# Antibody variants against a PadR family regulator

This site on a bacterial transcription regulator, a PadR N-terminal domain-containing protein, poses a mixed chemical problem. Its helices display charges of both signs alongside nonpolar side chains, while a glycine-rich loop offers backbone groups and a methionine. The binder is an antibody Fv. All structures and outcomes here are computed, with nothing measured in a lab.

Target sequence: MSILSKQEELILLAVWRLHDEAYGVKIRKYLIEVTGCDISIGGIYVPLDRLVRKEFLQAYQGEPTPERGGMSKRYYKLTSEGVEALQEARRVHETLWEGLPQPSFSSG

Starting design: VH: EVQLVQSGAEVKKPGESLKISCKGSGYTFTSNTLGWVRQMPGKGLEWMGLIYPDDGDTEYSPSFQGQVTISADKSITTAYLQWSSLKASDTAMYYCARYRPDYLFALDSWGQGTLVTVSS VL: DIVMTQTPLSSPVTLGQPASISCRSSQSLQVAEDRAFLSWLQQRPGQPPRLLIYEGSNRFSGVPDRFSGSGAGTDFTLKISRVEAEDVGVYYCMQSFDDPATFGGGTKVEIK

Computed backbone of the complex, before any changes:
């Protein structure tokens, strides 16, 4: 059993939030905005490909039509497996946060 | 047919300002990122930065940050590269080029280039 | 920045013979088994660059089939199977994995 990495979790959530607009440029810009962290182009596309291979995402190309000049974008959507992986990650996260004692720090 | 048509050659003196243009046609201008590339005389290619014409957001190479301004006017499908104070070292050919996100951000269409000469 | 190292600097070739150009990146550009953030550009004398190969190995529309790209990870090759007079120019590899995008130093192909 594998636990989603933080990066994978963020990408799956971004895809879910973006709905039918979930393509690489939008996903990257959204995550940079939300996290305040710079993310390289490869830093988005490598894990997107990995999540498709894990079957947590499904990639699809918009159908070419005369109205769109024959160009299409590569979109992503969550699979049922992807949703289940996110739900398990959330459950584990909630368990780990529950009941944390106050941290103790040395005073000097 | 996708075309990027750049403004004509410029001869300038140090300290002068300049704004060169790149007009896109034959594609949806706001759907593609557009980049600027410098080629100094007899040298290779240097990426300067890019613009997302949809929202006007820009990114710059560290070597060019603060040296130039990239902008776009999507109502006329045109991007711009601008200097507030030219230096002799700005003498170069400047290209605009269109990114293809679906080709892992290859640059598939290039303008014809704008030669900028800065001399006393 | 990702450093792109291109060899040779110059490739004089007899007309009709093959040419091979190498490009190495300082880090992996690979996305999938057959996809990489690597493209090849041709710049003929006095002309703007033009795209030849994208994603490491895919030939761009209108590019003759004598041009082929291969390689993966950090090592990539552009081959011209039979050099023609119109192939004279400078060839660049480019990575689009991270900003700033970076180019190899160029390889001048010329007929000897």
């Amino acid at each position: 059993m594998s636990i989603l990495s933080k990066q994978e979790e963020l990408i799956l959530l971004a895809v879910w939030r973006l709905h039918d607009e979930a393509y690489g440029v939008k996903i990257r810009k959204y995550l940079i905005e939300v996290t305040g962290c710079d993310i390289s182009i490869g830093g988005i596309y490598v894990p997107l490909d990995r999540l498709v291979r894990k079957e947590f995402l499904q990639a699809y190309q918009g159908e070419p039509t005369p109205e769109r000049g024959g160009m299409s974008k590569r979109y992503y959507k969550l699979t049922s497996e992807g949703v289940e992986a996110l739900q398990e990650a959330r459950r584990v996260h909630e368990t780990l946060w529950e009941g944390l004692p106050q941290p103790s720090f040395s005073s000097g | 047919e996708v075309q990027l048509v750049q403004s004509g050659a410029e001869v300038k003196k140090p300290g002068e300002s300049l704004k060169i243009s790149c007009k896109g046609s034959g594609y949806t201008f706001t759907s593609n990122t557009l980049g600027w590339v410098r080629q100094m005389p007899g040298k290779g290619l240097e990426w300067m930065g890019l613009i997302y014409p949809d929202d006007g957001d820009t990114e710059y190479s560290p070597s060019f940050q603060g040296q130039v301004t990239i902008s776009a006017d999507k109502s006329i499908t045109t991007a711009y590269l601008q200097w507030s104070s030219l230096k002799a070292s700005d003498t170069a050919m400047y290209y605009c080029a269109r990114y293809r996100p679906d080709y892992l951000f290859a640059l598939d269409s290039w303008g014809q280039g704008t030669l900028v000469t800065v001399s006393s | 920045d990702i450093v792109m190292t291109q060899t040779p600097l110059s490739s004089p070739v007899t007309l009709g013979q093959p040419a091979s150009i190498s490009c190495r990146s300082s880090q992996s550009l690979q996305v999938a088994e057959d996809r990489a953030f690597l493209s090849w550009l041709q710049q003929r004398p006095g002309q703007p660059p033009r795209l030849l190969i994208y994603e490491g190995s895919n030939r761009f529309s209108g590019v003759p089939d004598r041009f082929s790209g291969s390689g993966a990870g950090t090592d990539f090759t552009l081959k011209i199977s039979r050099v023609e007079a119109e192939d004279v120019g400078v060839y660049y590899c480019m990575q689009s994995f991270d900003d700033p995008a970076t180019f190899g130093g160029g390889t001048k192909v010329e007929i000897k």

Binder residues carry H: for the heavy chain or L: for the light chain, and target residues have no prefix. Numbering is sequential along each chain.

At the start, H:F105, L:F37 and L:F97 cover the patch around I41, G42 and Y45. H:Y52 rests on V25 and K29 and hydrogen-bonds to R28, while salt bridges join H:D55 to K29 and H:E59 to R28. Each mutant is compared with the working design, the best one so far.

## 1. H:D57 and L:A32

With D to K at position H:57 and A to S at position L:32, predicted binding is stronger than for the starting design. H:D57 only grazes K29, whereas H:K57 sits loosely by E33, and nearby H:D54 gains a salt bridge to K29. Position L:32 brushes D49 either way. Better charge matching is a plausible cause, though neither change is tested alone. Both carry forward.

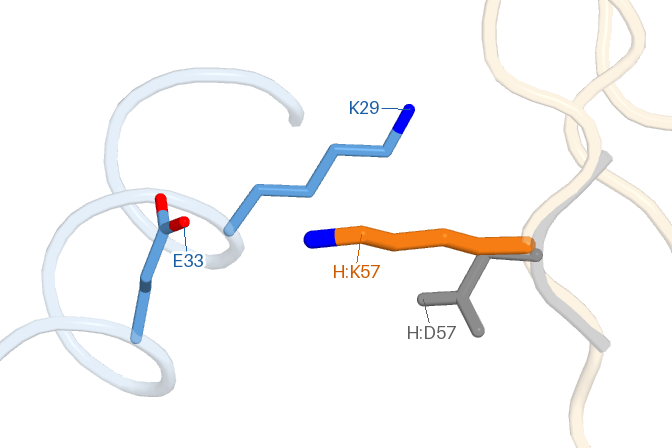
D to K at position H:57 near K29 and E33, with the old side chain gray, the new one orange and target residues blue. These views use one predicted model apiece and draw its polar contacts as dashes; the discussion ignores those that don't recur across predictions.

## 2. H:Y52, H:D102 and L:S96

Our model suggests that Y to F at position H:52, D to V at position H:102 and S to A at position L:96 together greatly hinder recognition. In the working design, H:Y52 hydrogen-bonds to R28, H:D102 skims M71 and S72, and L:S96 skims I41. Each change removes a polar group, but the mutant cannot be placed reliably on the target, so its contacts offer no explanation. The changes are dropped.

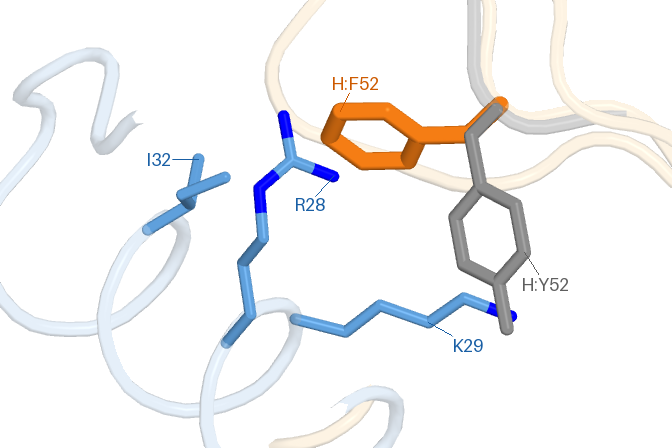
Y to F at position H:52 with R28, K29 and I32, the old binder overlaid on the new pose.

## 3. L:D99

Honestly, the mutant with D to T at position L:99 looks like an improvement in the prediction. The aspartate forms a salt bridge with R28, while the threonine only brushes R28 and I41. The contacts do not explain the gain, although H:E59 may already give R28 the acidic partner it needs. L:T99 joins the working design.

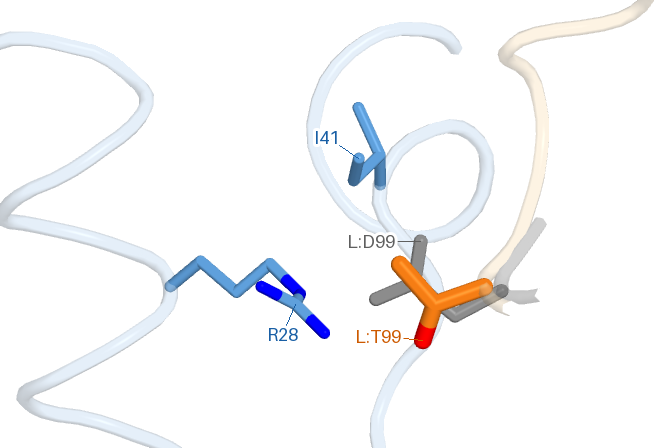
D to T at position L:99, beside R28 and I41.

## 4. H:R100 and H:D102

With R to M at position H:100 and D to I at position H:102, the modelled binder appears to underperform the working design. Position H:100 lies against M71 either way, and H:I102 packs against that methionine where the aspartate only grazes it. Added nonpolar contact apparently fails to make up for removing one or both charged groups. Neither change stays.

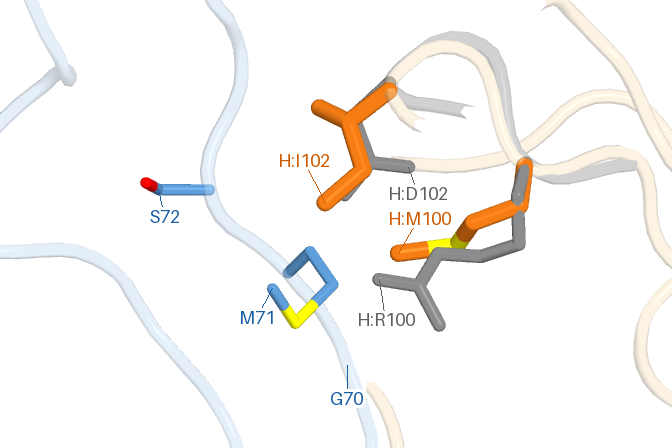
R to M at position H:100 and D to I at position H:102, with G70, M71 and S72.

## 5. H:G26, H:S31 and L:S96

Here G to A at position H:26, S to V at position H:31 and S to G at position L:96 raise predicted binding. H:S31 has only a glancing contact with K73, but H:V31 packs against R68, whose long aliphatic stem may suit valine. Position H:26 gives up faint contact with R68 and G69, and L:96 still skims I41.

Elsewhere, H:V2 settles against G69, H:R98 hydrogen-bonds to the G69 backbone, and H:K57 forms a salt bridge with E33. A closer fit to the target loop probably contributes, though no single change can take the credit. All three carry forward.

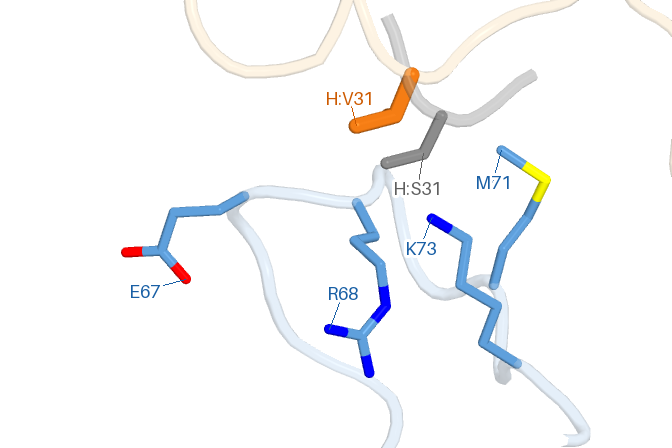
S to V at position H:31, with E67, R68, M71 and K73.

## 6. H:Y27, H:N32 and L:F37

Take Y to W at position H:27, N to W at position H:32 and F to Y at position L:37: this mutant is predicted to bind far worse. Beforehand, H:Y27 lightly touches P66 and E67, H:N32 grazes M71, and L:F37 covers I41, G42 and Y45. All three replacements are larger, so crowding is possible, but there is no trustworthy pose to confirm it. The working design stands.

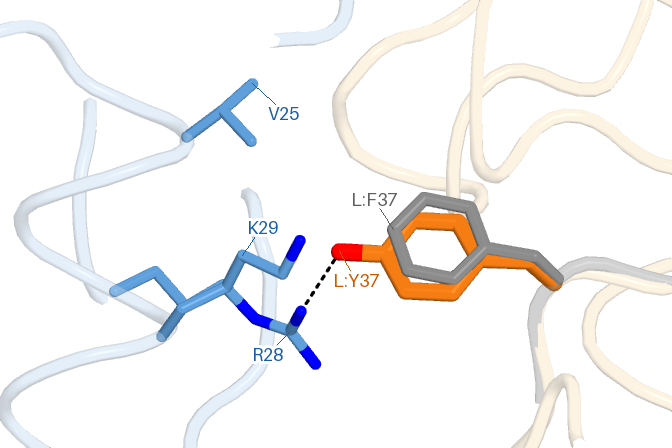
F to Y at position L:37 with V25, R28 and K29, the old binder overlaid on the new pose.

## 7. H:D102, H:F105 and L:F97

With D to Y at position H:102, F to V at position H:105 and F to L at position L:97, computed binding is much weaker than for the working design. H:F105 spans V25, I41 and Y45, whereas valine scarcely reaches I41. H:Y102 trades M71 packing and the S72 backbone bond for packing on S72 and K73 and a backbone hydrogen bond to Y45. L:L97 preserves the backbone bonds to I41 and G42.

The binder shifts, and H:V2 and H:R98 lose G69. Loss of the H:105 ring is a likely contributor, and the changes are discarded.

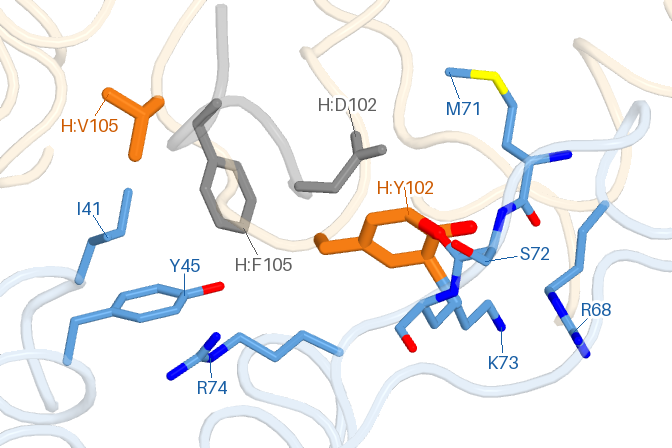
D to Y at position H:102 and F to V at position H:105, with target residues including I41, Y45, M71, S72 and K73.

## 8. H:K57, H:E59 and H:D102

Our model suggests that K to H at position H:57, E to D at position H:59 and D to E at position H:102 severely hinder recognition. Histidine, usually neutral, loses the lysine's salt bridge to E33, while H:D59 still pairs with R28. H:E102 gives up M71 packing and the S72 backbone bond, which suggests that length matters there even at equal charge. H:V2 and H:R98 also release G69. None of the changes is kept.

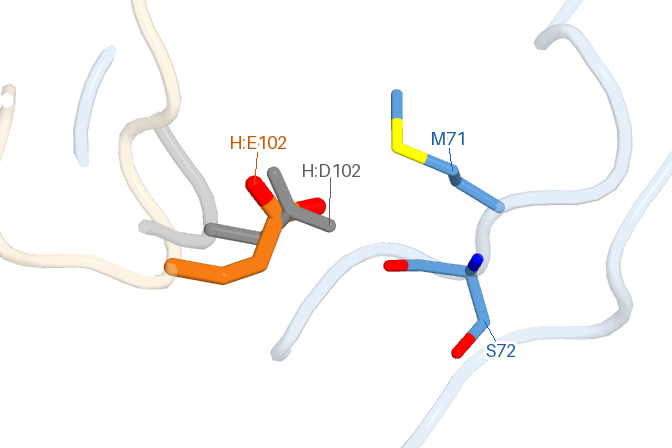
D to E at position H:102, beside M71 and S72.

## 9. H:D55

The mutant with D to E at position H:55 looks like a step backward in the model. Either acid forms a salt bridge with K29, but with glutamate present, neighboring H:D54 loses its own. The extra methylene may disturb an arrangement that lets both acids share the lysine. H:D55 remains.

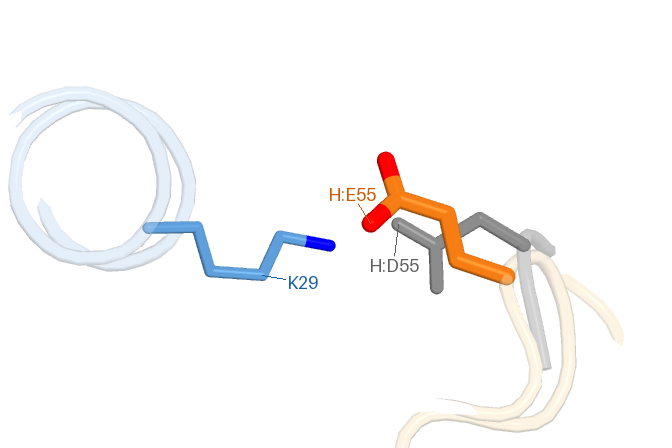
D to E at position H:55, beside K29.

## 10. H:V31, H:Y52 and H:K57

With V to S at position H:31, Y to F at position H:52 and K to D at position H:57, the binder is expected to underperform the working design. Serine only brushes R68, where valine packs. H:F52 still rests on V25 and K29 but lacks the hydroxyl that bonds to R28, and H:D57 cannot pair with E33. The bridge from H:D54 to K29 also disappears, as does the hold of H:V2 and H:R98 on G69. Any of these losses could matter, and the mutant is set aside.

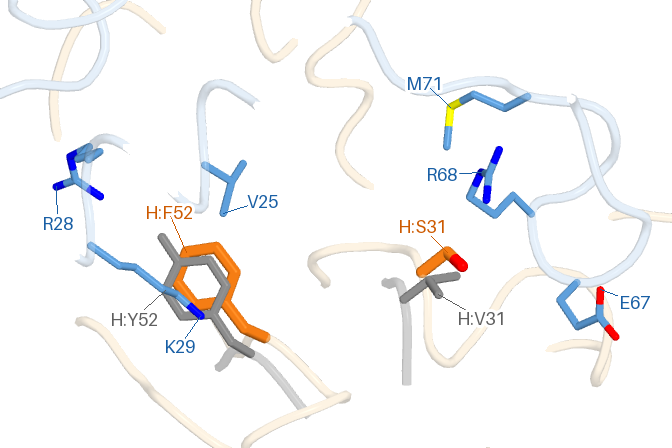
Y to F at position H:52 and V to S at position H:31, with V25, R28, K29, E67, R68 and M71.

## 11. H:N32

Here N to S at position H:32 keeps predicted binding about steady. Both small polar residues make only slight contact with M71. Hydrogen bonds appear from H:R98 to the R68 backbone, from H:R100 to the G70 backbone and from H:D102 to S72, yet they bring no clear benefit. The working design keeps H:N32.

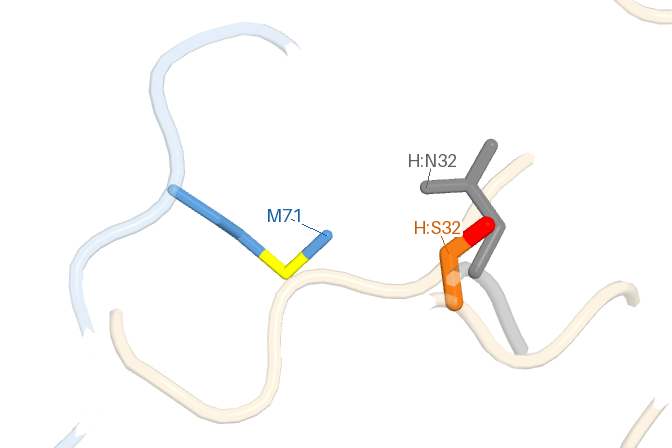
N to S at position H:32, beside M71.

## 12. H:F105

Take F to W at position H:105: this mutant is predicted to bind about the same. Tryptophan covers V25, I41 and Y45 as phenylalanine does and adds a hydrogen bond to Y45, against which H:L104 now packs too. Either ring seems sufficient for this patch, and the new bond may merely replace one to water. H:F105 stays.

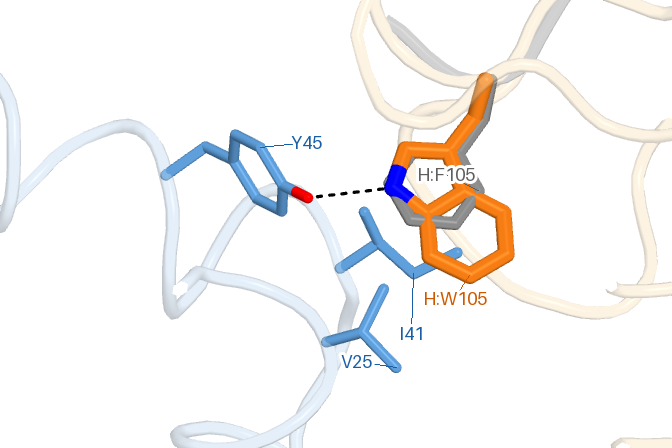
F to W at position H:105, among V25, I41 and Y45.

## 13. H:R98

With R to L at position H:98, modelled binding is weaker than for the working design. Arginine hydrogen-bonds to the G69 backbone, whereas leucine, shorter and without a side-chain donor, makes no lasting target contact. H:D102 also loses its bond to the S72 backbone, suggesting that the arginine helps align CDR-H3 with the target loop. H:R98 is retained.

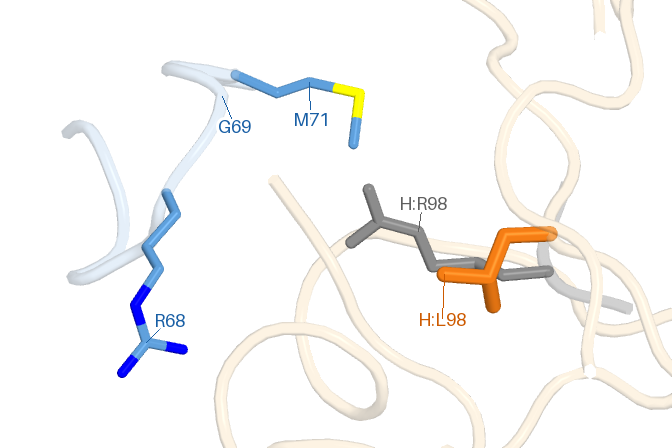
R to L at position H:98, with R68, G69 and M71.

## 14. H:T28, H:V31 and H:F105

Our model suggests that T to K at position H:28, V to S at position H:31 and F to S at position H:105 sharply hinder recognition. H:K28 keeps the threonine's packing on E67 and bonds to it backbone to backbone, but leaves G69. H:S31 swaps R68 packing for a bond to the E67 backbone. H:S105 abandons V25, I41 and Y45 altogether.

H:D102 gains contacts with Y45, K73 and R74, while H:V2 and H:R98 lose G69. As in mutant 7, uncovering the nonpolar patch is a likely but unisolated cause. The changes are dropped.

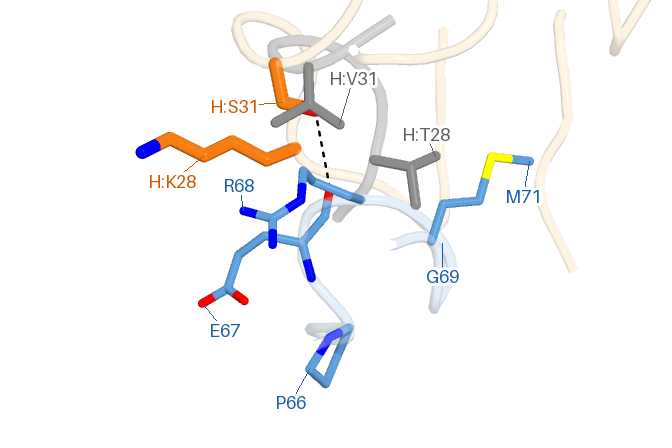
T to K at position H:28 and V to S at position H:31, with P66, E67, R68, G69 and M71.

## 15. H:Y27 and L:F37

The mutant with Y to P at position H:27 and F to L at position L:37 looks like a large step backward in the prediction. Proline packs against P66 and E67, which tyrosine only grazes. Leucine keeps I41 but loses the ring's contact with G42 and Y45. H:Y52 also leaves V25, and H:V2 and H:R98 leave G69. Thinner helix coverage or a reshaped CDR-H1 could be responsible. Neither change is kept.

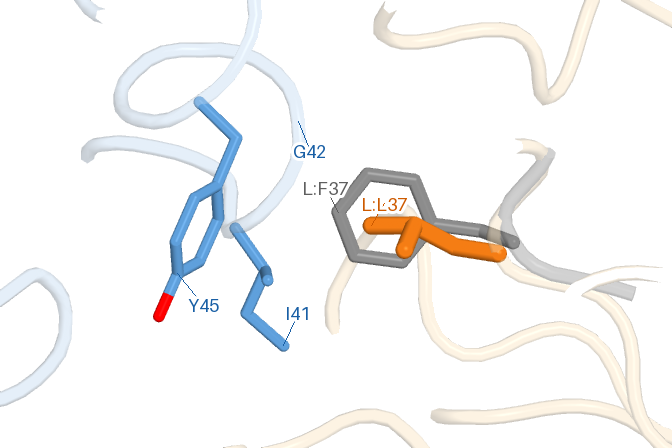
F to L at position L:37, with I41, G42 and Y45.

## What the target wants

The best design overall is mutant 5, which has a confidently modelled interface and is predicted to bind far better than the start. It differs from the start by H:A26, H:V31, H:K57, L:S32, L:G96 and L:T99.

Final design: VH: EVQLVQSGAEVKKPGESLKISCKGSAYTFTVNTLGWVRQMPGKGLEWMGLIYPDDGKTEYSPSFQGQVTISADKSITTAYLQWSSLKASDTAMYYCARYRPDYLFALDSWGQGTLVTVSS VL: DIVMTQTPLSSPVTLGQPASISCRSSQSLQVSEDRAFLSWLQQRPGQPPRLLIYEGSNRFSGVPDRFSGSGAGTDFTLKISRVEAEDVGVYYCMQGFDTPATFGGGTKVEIK

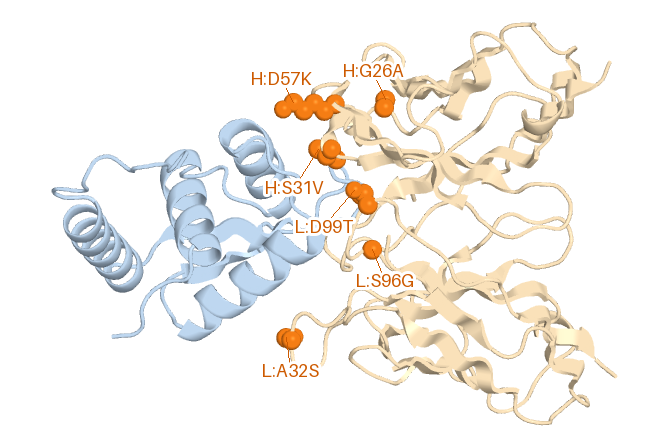
The final complex, with the target pale blue, the binder pale orange and side chains that differ from the start as orange spheres.

On the nonpolar helical patch, the predictions favor aromatic cover: F or W at H:105 and F at L:37, with the L:97 backbone bonded to I41 and G42. Along the charged helix, they favor short acids at H:54 and H:55 for K29, H:Y52 and an acid at H:59 for R28, and H:K57 for E33. Neutral threonine fares better than aspartate at L:99. At the target loop, they favor H:R98 and H:D102 bonding to the G69 and S72 backbones, with H:V31 against R68.

Single changes argue against lengthening H:D55 or replacing H:R98 with leucine. Less certainly, because the changes come in groups, the predictions also disfavor small residues at H:105, removing the H:Y52 hydroxyl, replacing L:F37 or H:K57, and longer or nonpolar side chains at H:102.